Interviewer: The target is a TIR domain-containing protein from Enterobacteriaceae, possibly just one domain of it: MNLFISYTMNDGIITIEKLHSLKYFLDKKHNVFIHAIESKKRNIGQEEVIQELINSDVIILLFTEGCLNSRWVNLELEIGNHCNIPIITVDAKNSTFDKS

The starting design is an 83-residue minibinder: MNALEFAIALAKFAKELGLRADVSIESLDNFEDFEMSVTLESKGKKWYLEVRSGFEIIKLYSEEDVDEEVKEDFLEFLKKVKQ

Computed backbone of the complex, before any changes:
């Protein structure tokens, strides 16, 4: 399935290391899009991000309080809802993404 | 099956049946231990599910009578996941 990860790094809770752990875990069975990771590999514009979102099967929101004030996260959720894409919300403040 | 894979499978199941599923993972511990709340919606009628690690259903209730066929399909989905 195509998974789109929605998050903010602005409050310091979601880090690039956590995003890599999540991608590693999910990439075993899915195609995972994480903008912060993809943008290190190539130039990726807003239009390409929106196309990845529209073509996704599921949105995974890594929810933190900082998401409430993120225009980008809110836009992604609005688009996802308009396109009837299921949204899985993870309370990321109360979650760990480490492998045991 | 872990919490994220269960949530993904549930979202796909709901979409294939024309249902809206809202899944909230309230805690996820190293991809294993979890507490999850699910709202399923069909034609403006909702029912609620709480699941925790081991795929044990803690609560299942509805605001109104939900289509019994949808309920039976969902219970069948849960049986398959536990296998």
């Amino acid at each position: 399935m195509n998974l789109f990860i929605s998050y903010t790094m602005n409050d310091g809770i979601i880090t690039i290391e956590k995003l890599h752990s999540l991608k590693y875990f999910l990439d075993k069975k899915h195609n995972v899009f994480i903008h912060a990771i993809e943008s290190k590999k190539r130039n990726i514009g807003q239009e390409e991000v929106i196309q990845e979102l529209i073509n996704s099967d599921v949105i995974i929101l890594l929810f933190t309080e900082g998401c409430l004030n993120s225009r980008w996260v809110n836009l992604e959720l609005e688009i996802g809802n308009h396109c009837n894409i299921p949204i899985i919300t993870v309370d990321a403040k109360n979650s760990t993404f480490d492998k045991s | 099956m872990n919490a994220l894979e269960f949530a993904i499978a549930l979202a796909k199941f709901a979409k294939e049946l024309g249902l809206r599923a809202d899944v909230s993972i309230e805690s996820l511990d190293n991809f294993e231990d979890f507490e999850m709340s699910v709202t399923l919606e069909s034609k403006g009628k909702k029912w609620y599910l709480e699941v925790r690690s081991g795929f044990e259903i803690i609560k299942l209730y509805s605001e109104e009578d939900v289509d019994e066929e949808v309920k039976e399909d969902f219970l069948e989905f849960l049986k398959k996941v536990k296998q």

Where do they meet?

Designer: The binder's first strand pairs with the target's strand at T89 and D91. Its first helix covers target F25, L26, P86 and I88, and a loop reaches target T96. Every structure and outcome here is a computed prediction, with no laboratory measurement behind it.

Interviewer: The starting design is our template, the best so far. Binder N2 touches target F25, while binder V23 rests on target I88 and shares a backbone hydrogen bond with T89. How would N to V at position 2 and V to Y at position 23 change the interaction?

Designer: They are predicted to weaken it greatly, leaving no reliable bound arrangement. Tyrosine may be too bulky between the paired strands, though either mutation could be responsible.

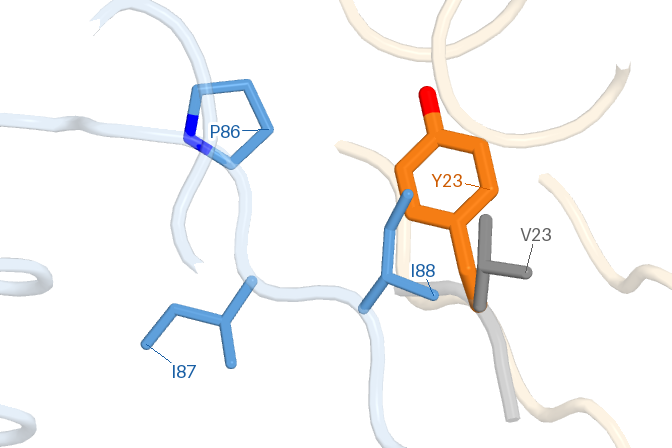
V to Y at binder position 23 near target P86, I87 and I88, with the old side chain gray, the new orange and target residues blue. Only one of the repeated predictions is pictured each time, with dashes for its possible hydrogen bonds; the description keeps to bonds found in a majority of the models.

Interviewer: Binder E5 hydrogen-bonds to target H30. Does E to D at position 5 weaken or strengthen the association?

Designer: Neither, by prediction. D5 keeps that bond and adds a salt bridge to target K29, but binder R20 loses its bond to target N81. The changes may offset each other.

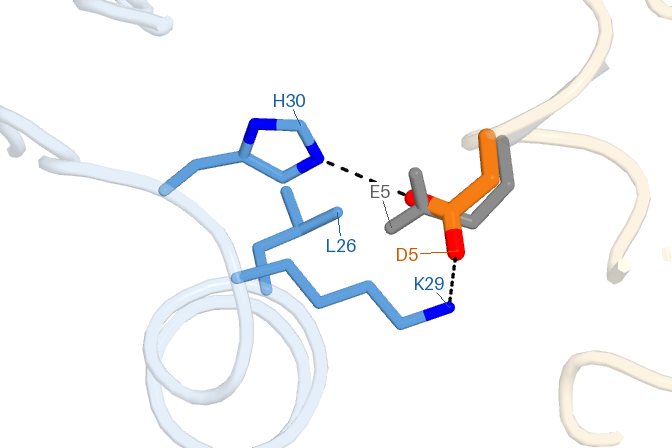
E to D at position 5, with target L26, K29 and H30.

Interviewer: Binder A11 lies against target P86, and E5 still bonds to H30. After E to L at position 5 and A to N at position 11, does the binder attach better?

Designer: No, about as before in the model. The binder shifts, with L5 meeting target F25 and N11 touching V58 and P86. Its helix gains contact with target I60 but gives up others, apparently an even trade.

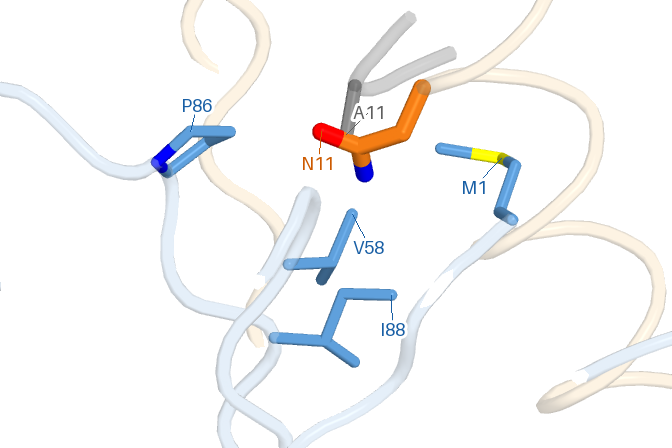
A to N at position 11, with target M1, V58, P86 and I88.

Interviewer: Binder A21 has no consistent contact, and S24 grazes target T89. Should A to I at position 21 and S to I at position 24 go into affinity maturation?

Designer: Yes, they boost predicted binding, and this candidate becomes the template. I21 reaches target P86, while I24 still only grazes T89. Binder V23 adds a backbone bond to target I87, K15 forms a salt bridge with D57, and R20 switches from N81 to N84. Isoleucine favors strands, so the pair may steady the pairing as well as cover the proline.

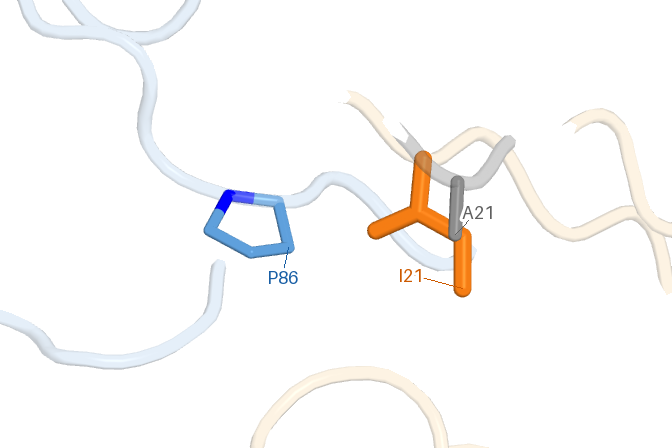
A to I at position 21, with target P86.

Interviewer: Binder L4 touches target L26, K15 pairs with target D57, and L28 skims target T96. In what direction would L to A at position 4, K to E at position 15 and L to N at position 28 move binding?

Designer: Downward, the model predicts. A4 has no lasting contact, E15 puts a negative charge beside D57, and N28 still skims T96. Binder N30 also loses its bonds to T96. Lost packing and charge repulsion are both plausible causes.

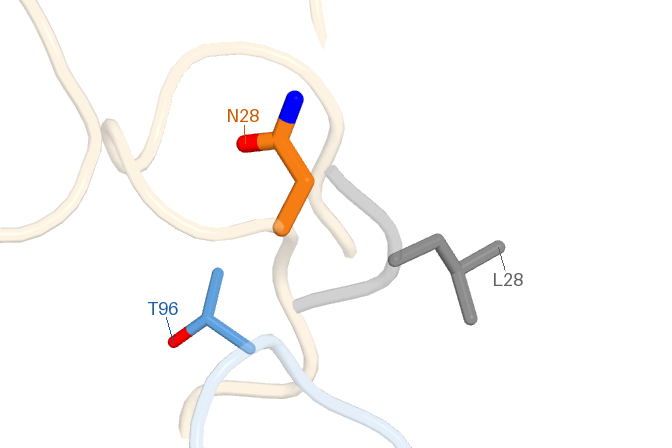
L to N at position 28, with target T96.

Interviewer: Binder I24 hardly reaches target T89, and L75 makes no regular contact. How would I to S at position 24 and L to K at position 75 change the interaction?

Designer: They likely wouldn't change predicted binding, and both positions stay as uninvolved as before. Since serine returns without apparent cost, the earlier gain probably owes more to I21. The template keeps I24.

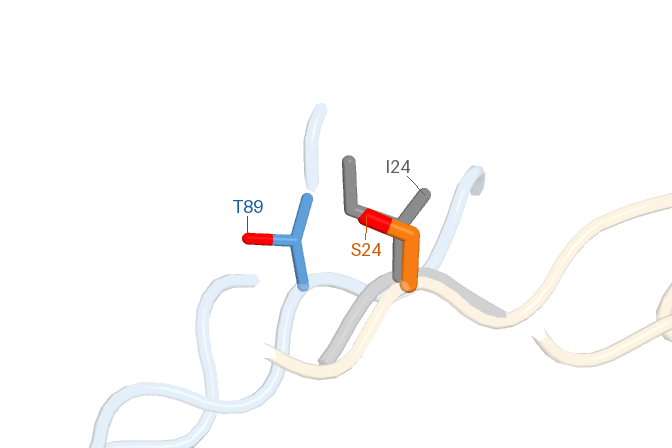
I to S at position 24, with target T89.

Interviewer: Binder A7 touches target I88, I25 lies across I88 and V90 while bonding to the backbone of T89 and D91, and F31 meets target F97. Do A to L at position 7, I to L at position 25 and F to Y at position 31 weaken or strengthen the association?

Designer: They weaken it sharply in the prediction. L7 still touches I88. L25 keeps the backbone bonds and V90 but loses I88, and Y31 leaves F97. The larger L7 may crowd I88, or leucine may fit position 25 poorly; this candidate can't separate the causes.

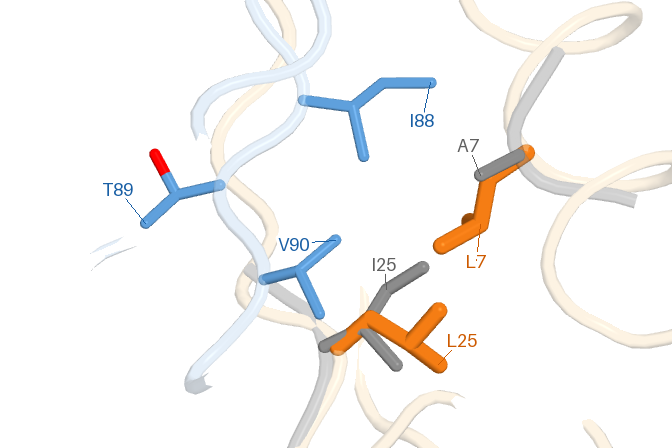
I to L at position 25 and A to L at position 7, with target I88, T89 and V90.

Interviewer: Binder N30 hydrogen-bonds to target T96 and the backbone of D98, and I25 covers I88 and V90. After I to Q at position 25 and N to D at position 30, does the binder attach better?

Designer: No, it is predicted to attach far less well. Q25 retains the strand pairing and V90 but, like leucine, misses I88. D30 loses its hold, perhaps repelled by target D98. Both replacements of I25 suggest that backbone pairing alone is insufficient, although neither is isolated.

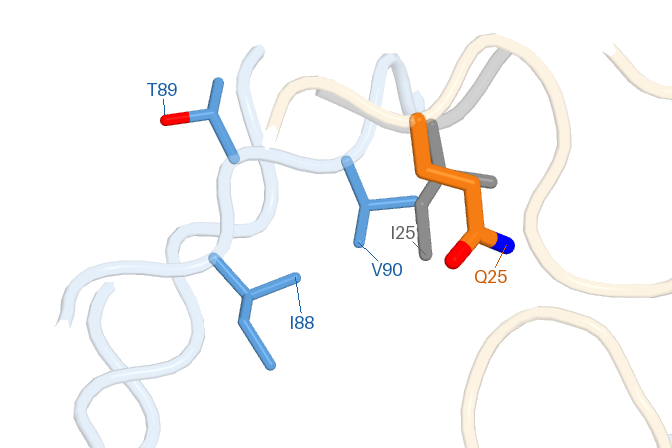
I to Q at position 25, with target I88, T89 and V90.

Interviewer: Binder A11 touches target P86, D22 brushes I87, and V23 rests on I88 while pairing with I87 and T89. Should A to V at position 11, D to N at position 22 and V to I at position 23 go into affinity maturation?

Designer: Yes, they seem to boost modelled binding, giving a new template. V11 spans target V58, P86 and I88, while N22 and I23 keep their predecessors' contacts. Modestly larger hydrophobic side chains may fill this patch better, though no single mutation can take the credit. The gain comes despite losing the salt bridge from binder K15 to target D57.

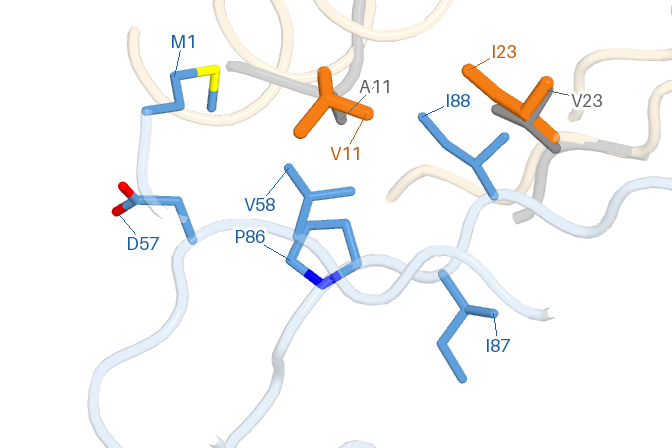
V to I at position 23 and A to V at position 11, with target M1, D57, V58, P86, I87 and I88.

Interviewer: Binder N2 sits against target F25. In what direction would N to S at position 2 move binding?

Designer: Predicted binding stays put. S2 also touches F25, so asparagine seems dispensable here. Binder E5 gains a bond to target H30, while I23 loses its bond to I87.

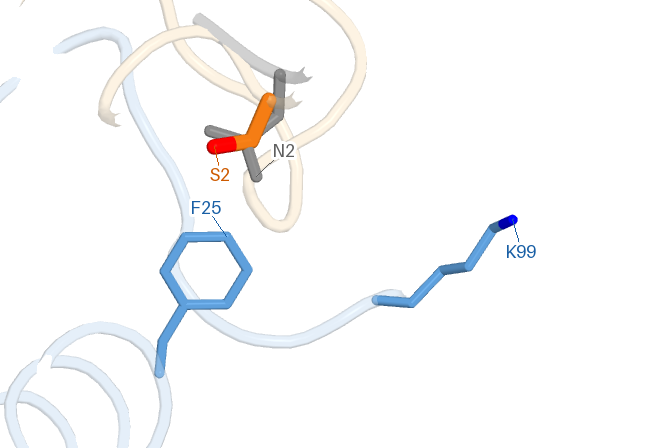
N to S at position 2, with target F25 and K99.

Interviewer: Binder V66 is in a loop with no stable target contact. How would V to F at position 66 change the interaction?

Designer: It is predicted to strengthen it, and F66 joins the template. Phenylalanine has no stable target contact either, so the contacts don't explain the gain. An effect on the binder's own fold is only a guess.

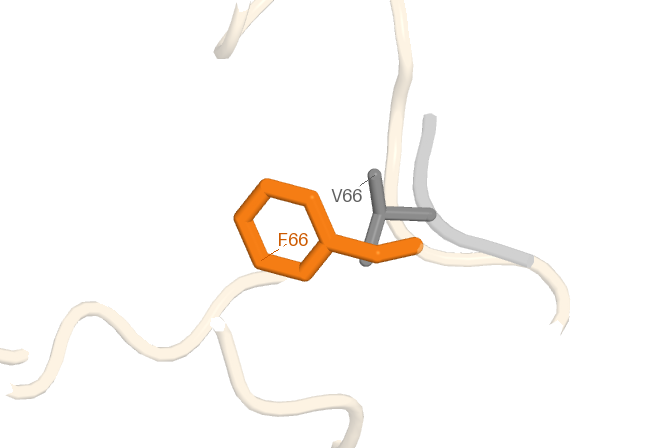
V to F at position 66, with no target residue close enough to draw.

Interviewer: Binder I21 leans on target P86. Does I to M at position 21 weaken or strengthen the association?

Designer: It weakens the predicted association. M21 loses P86, and the return of binder K15's salt bridge to target D57 doesn't compensate. Flexible methionine probably holds the proline less steadily than isoleucine, which branches right beside the backbone.

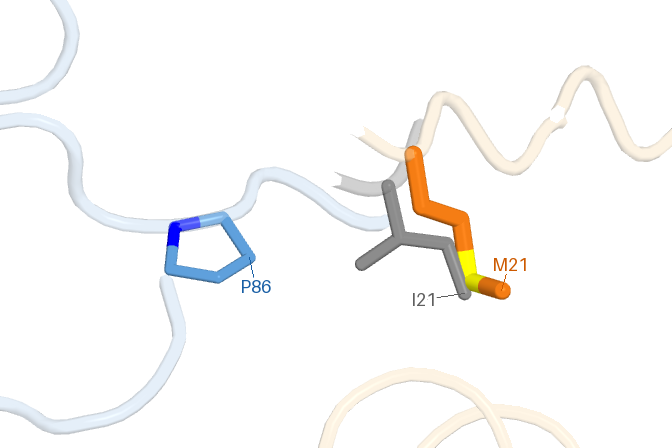
I to M at position 21, with target P86.

Interviewer: Binder L4 now contacts target L26 and I60. After L to M at position 4, does the binder attach better?

Designer: No, the prediction is about as before. M4 keeps I60 and exchanges L26 for I88. This pocket seems to accept either sizable hydrophobic side chain, whereas alanine fell short of it.

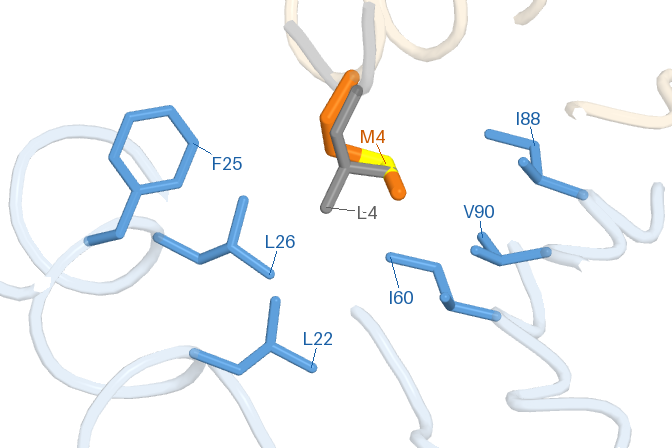
L to M at position 4, with target L22, F25, L26, I60, I88 and V90.

Interviewer: In this template, binder E5 lies against target F25. Should E to M at position 5 go into affinity maturation?

Designer: It's optional, since computed binding seems unaffected. M5 touches target F25 and K29, while binder N30 loses its backbone bond to T96. With aspartate and leucine also tolerated, position 5 looks like a permissive edge of the site.

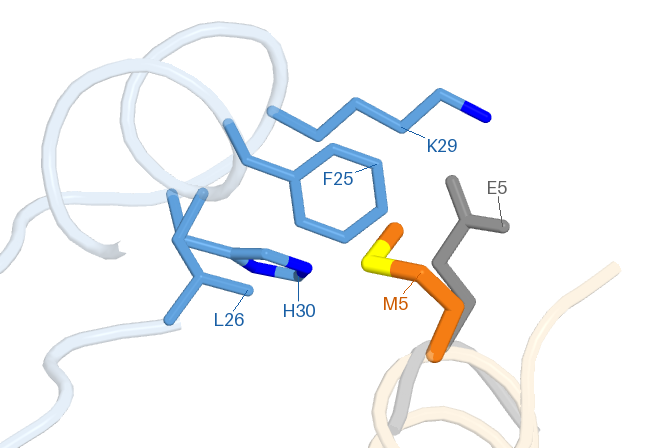
E to M at position 5, with target F25, L26, K29 and H30.

Interviewer: Binder E26 is close to the like-charged target D91. In what direction would E to D at position 26 move binding?

Designer: Neither way, in the model. D26 is shorter but still negative and near D91, so any repulsion presumably remains. Binder N30's backbone bond to target T96 disappears here too.

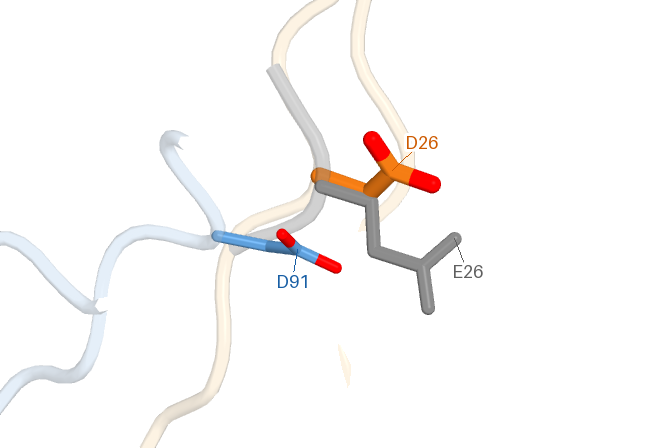
E to D at position 26, with target D91.

Interviewer: Binder I21 is still on target P86. How would I to L at position 21 change the interaction?

Designer: It is expected to weaken it. L21 loses P86, and extra bonds from binder N30 to target T96 and D98 don't make up for that. Leucine matches isoleucine in size but branches farther out, so shape appears to matter. Alanine and methionine miss the proline as well.

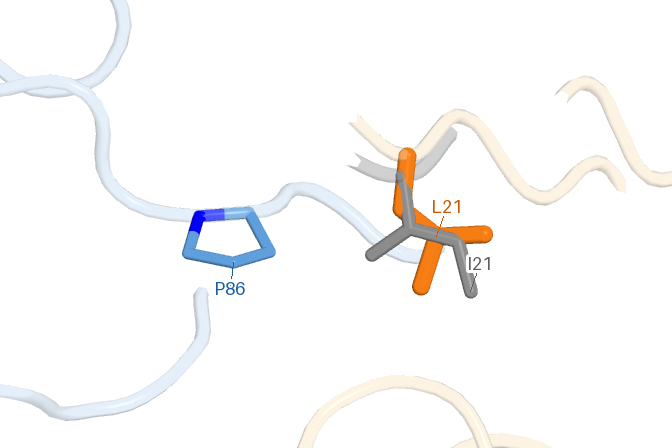
I to L at position 21, with target P86.

Interviewer: Binder L28 lightly touches target N94, S95 and T96, and D29 skirts T96 and K99. Do L to A at position 28 and D to E at position 29 weaken or strengthen the association?

Designer: Neither, as predicted. A28 just reaches S95, E29 just reaches T96, and binder N30's backbone bond to T96 drops out. Such glancing contacts probably contribute little.

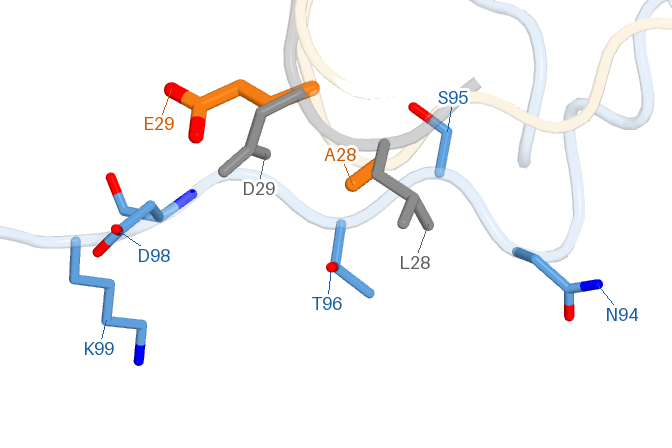
L to A at position 28 and D to E at position 29, with target N94, S95, T96, D98 and K99.

Interviewer: Which design comes out best?

Designer: The template carrying V11, I21, N22, I23, I24 and F66. Its modelled interface is confident, and it is predicted to bind far better than the start: MNALEFAIALVKFAKELGLRINIIIESLDNFEDFEMSVTLESKGKKWYLEVRSGFEIIKLYSEEDFDEEVKEDFLEFLKKVKQ

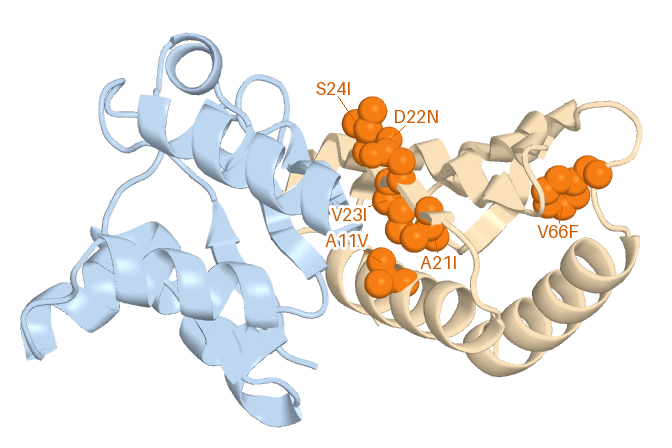
The whole final complex, with the target pale blue, the binder pale orange and side chains that differ from the start as orange spheres.

Interviewer: What does this target want from a binder?

Designer: The predictions favor a strand paired with target I87, T89 and D91, with beta-branched hydrophobic side chains alongside. Binder I21 on target P86 has the clearest support. I23 on I88, I25 across I88 and V90, and V11 over V58, P86 and I88 also appear to carry the interface, though their evidence comes from combined mutations. Position 4 suits leucine or methionine near target I60, and F66 helps for unexplained reasons. Positions 2, 5, 24, 28 and 29 tolerate some variation.

They disfavor leucine or methionine at position 21. Less certainly, they argue against large side chains at 7 and 23, alanine at 4, replacing I25, and acidic residues at 15 or 30, near target D57 and D98.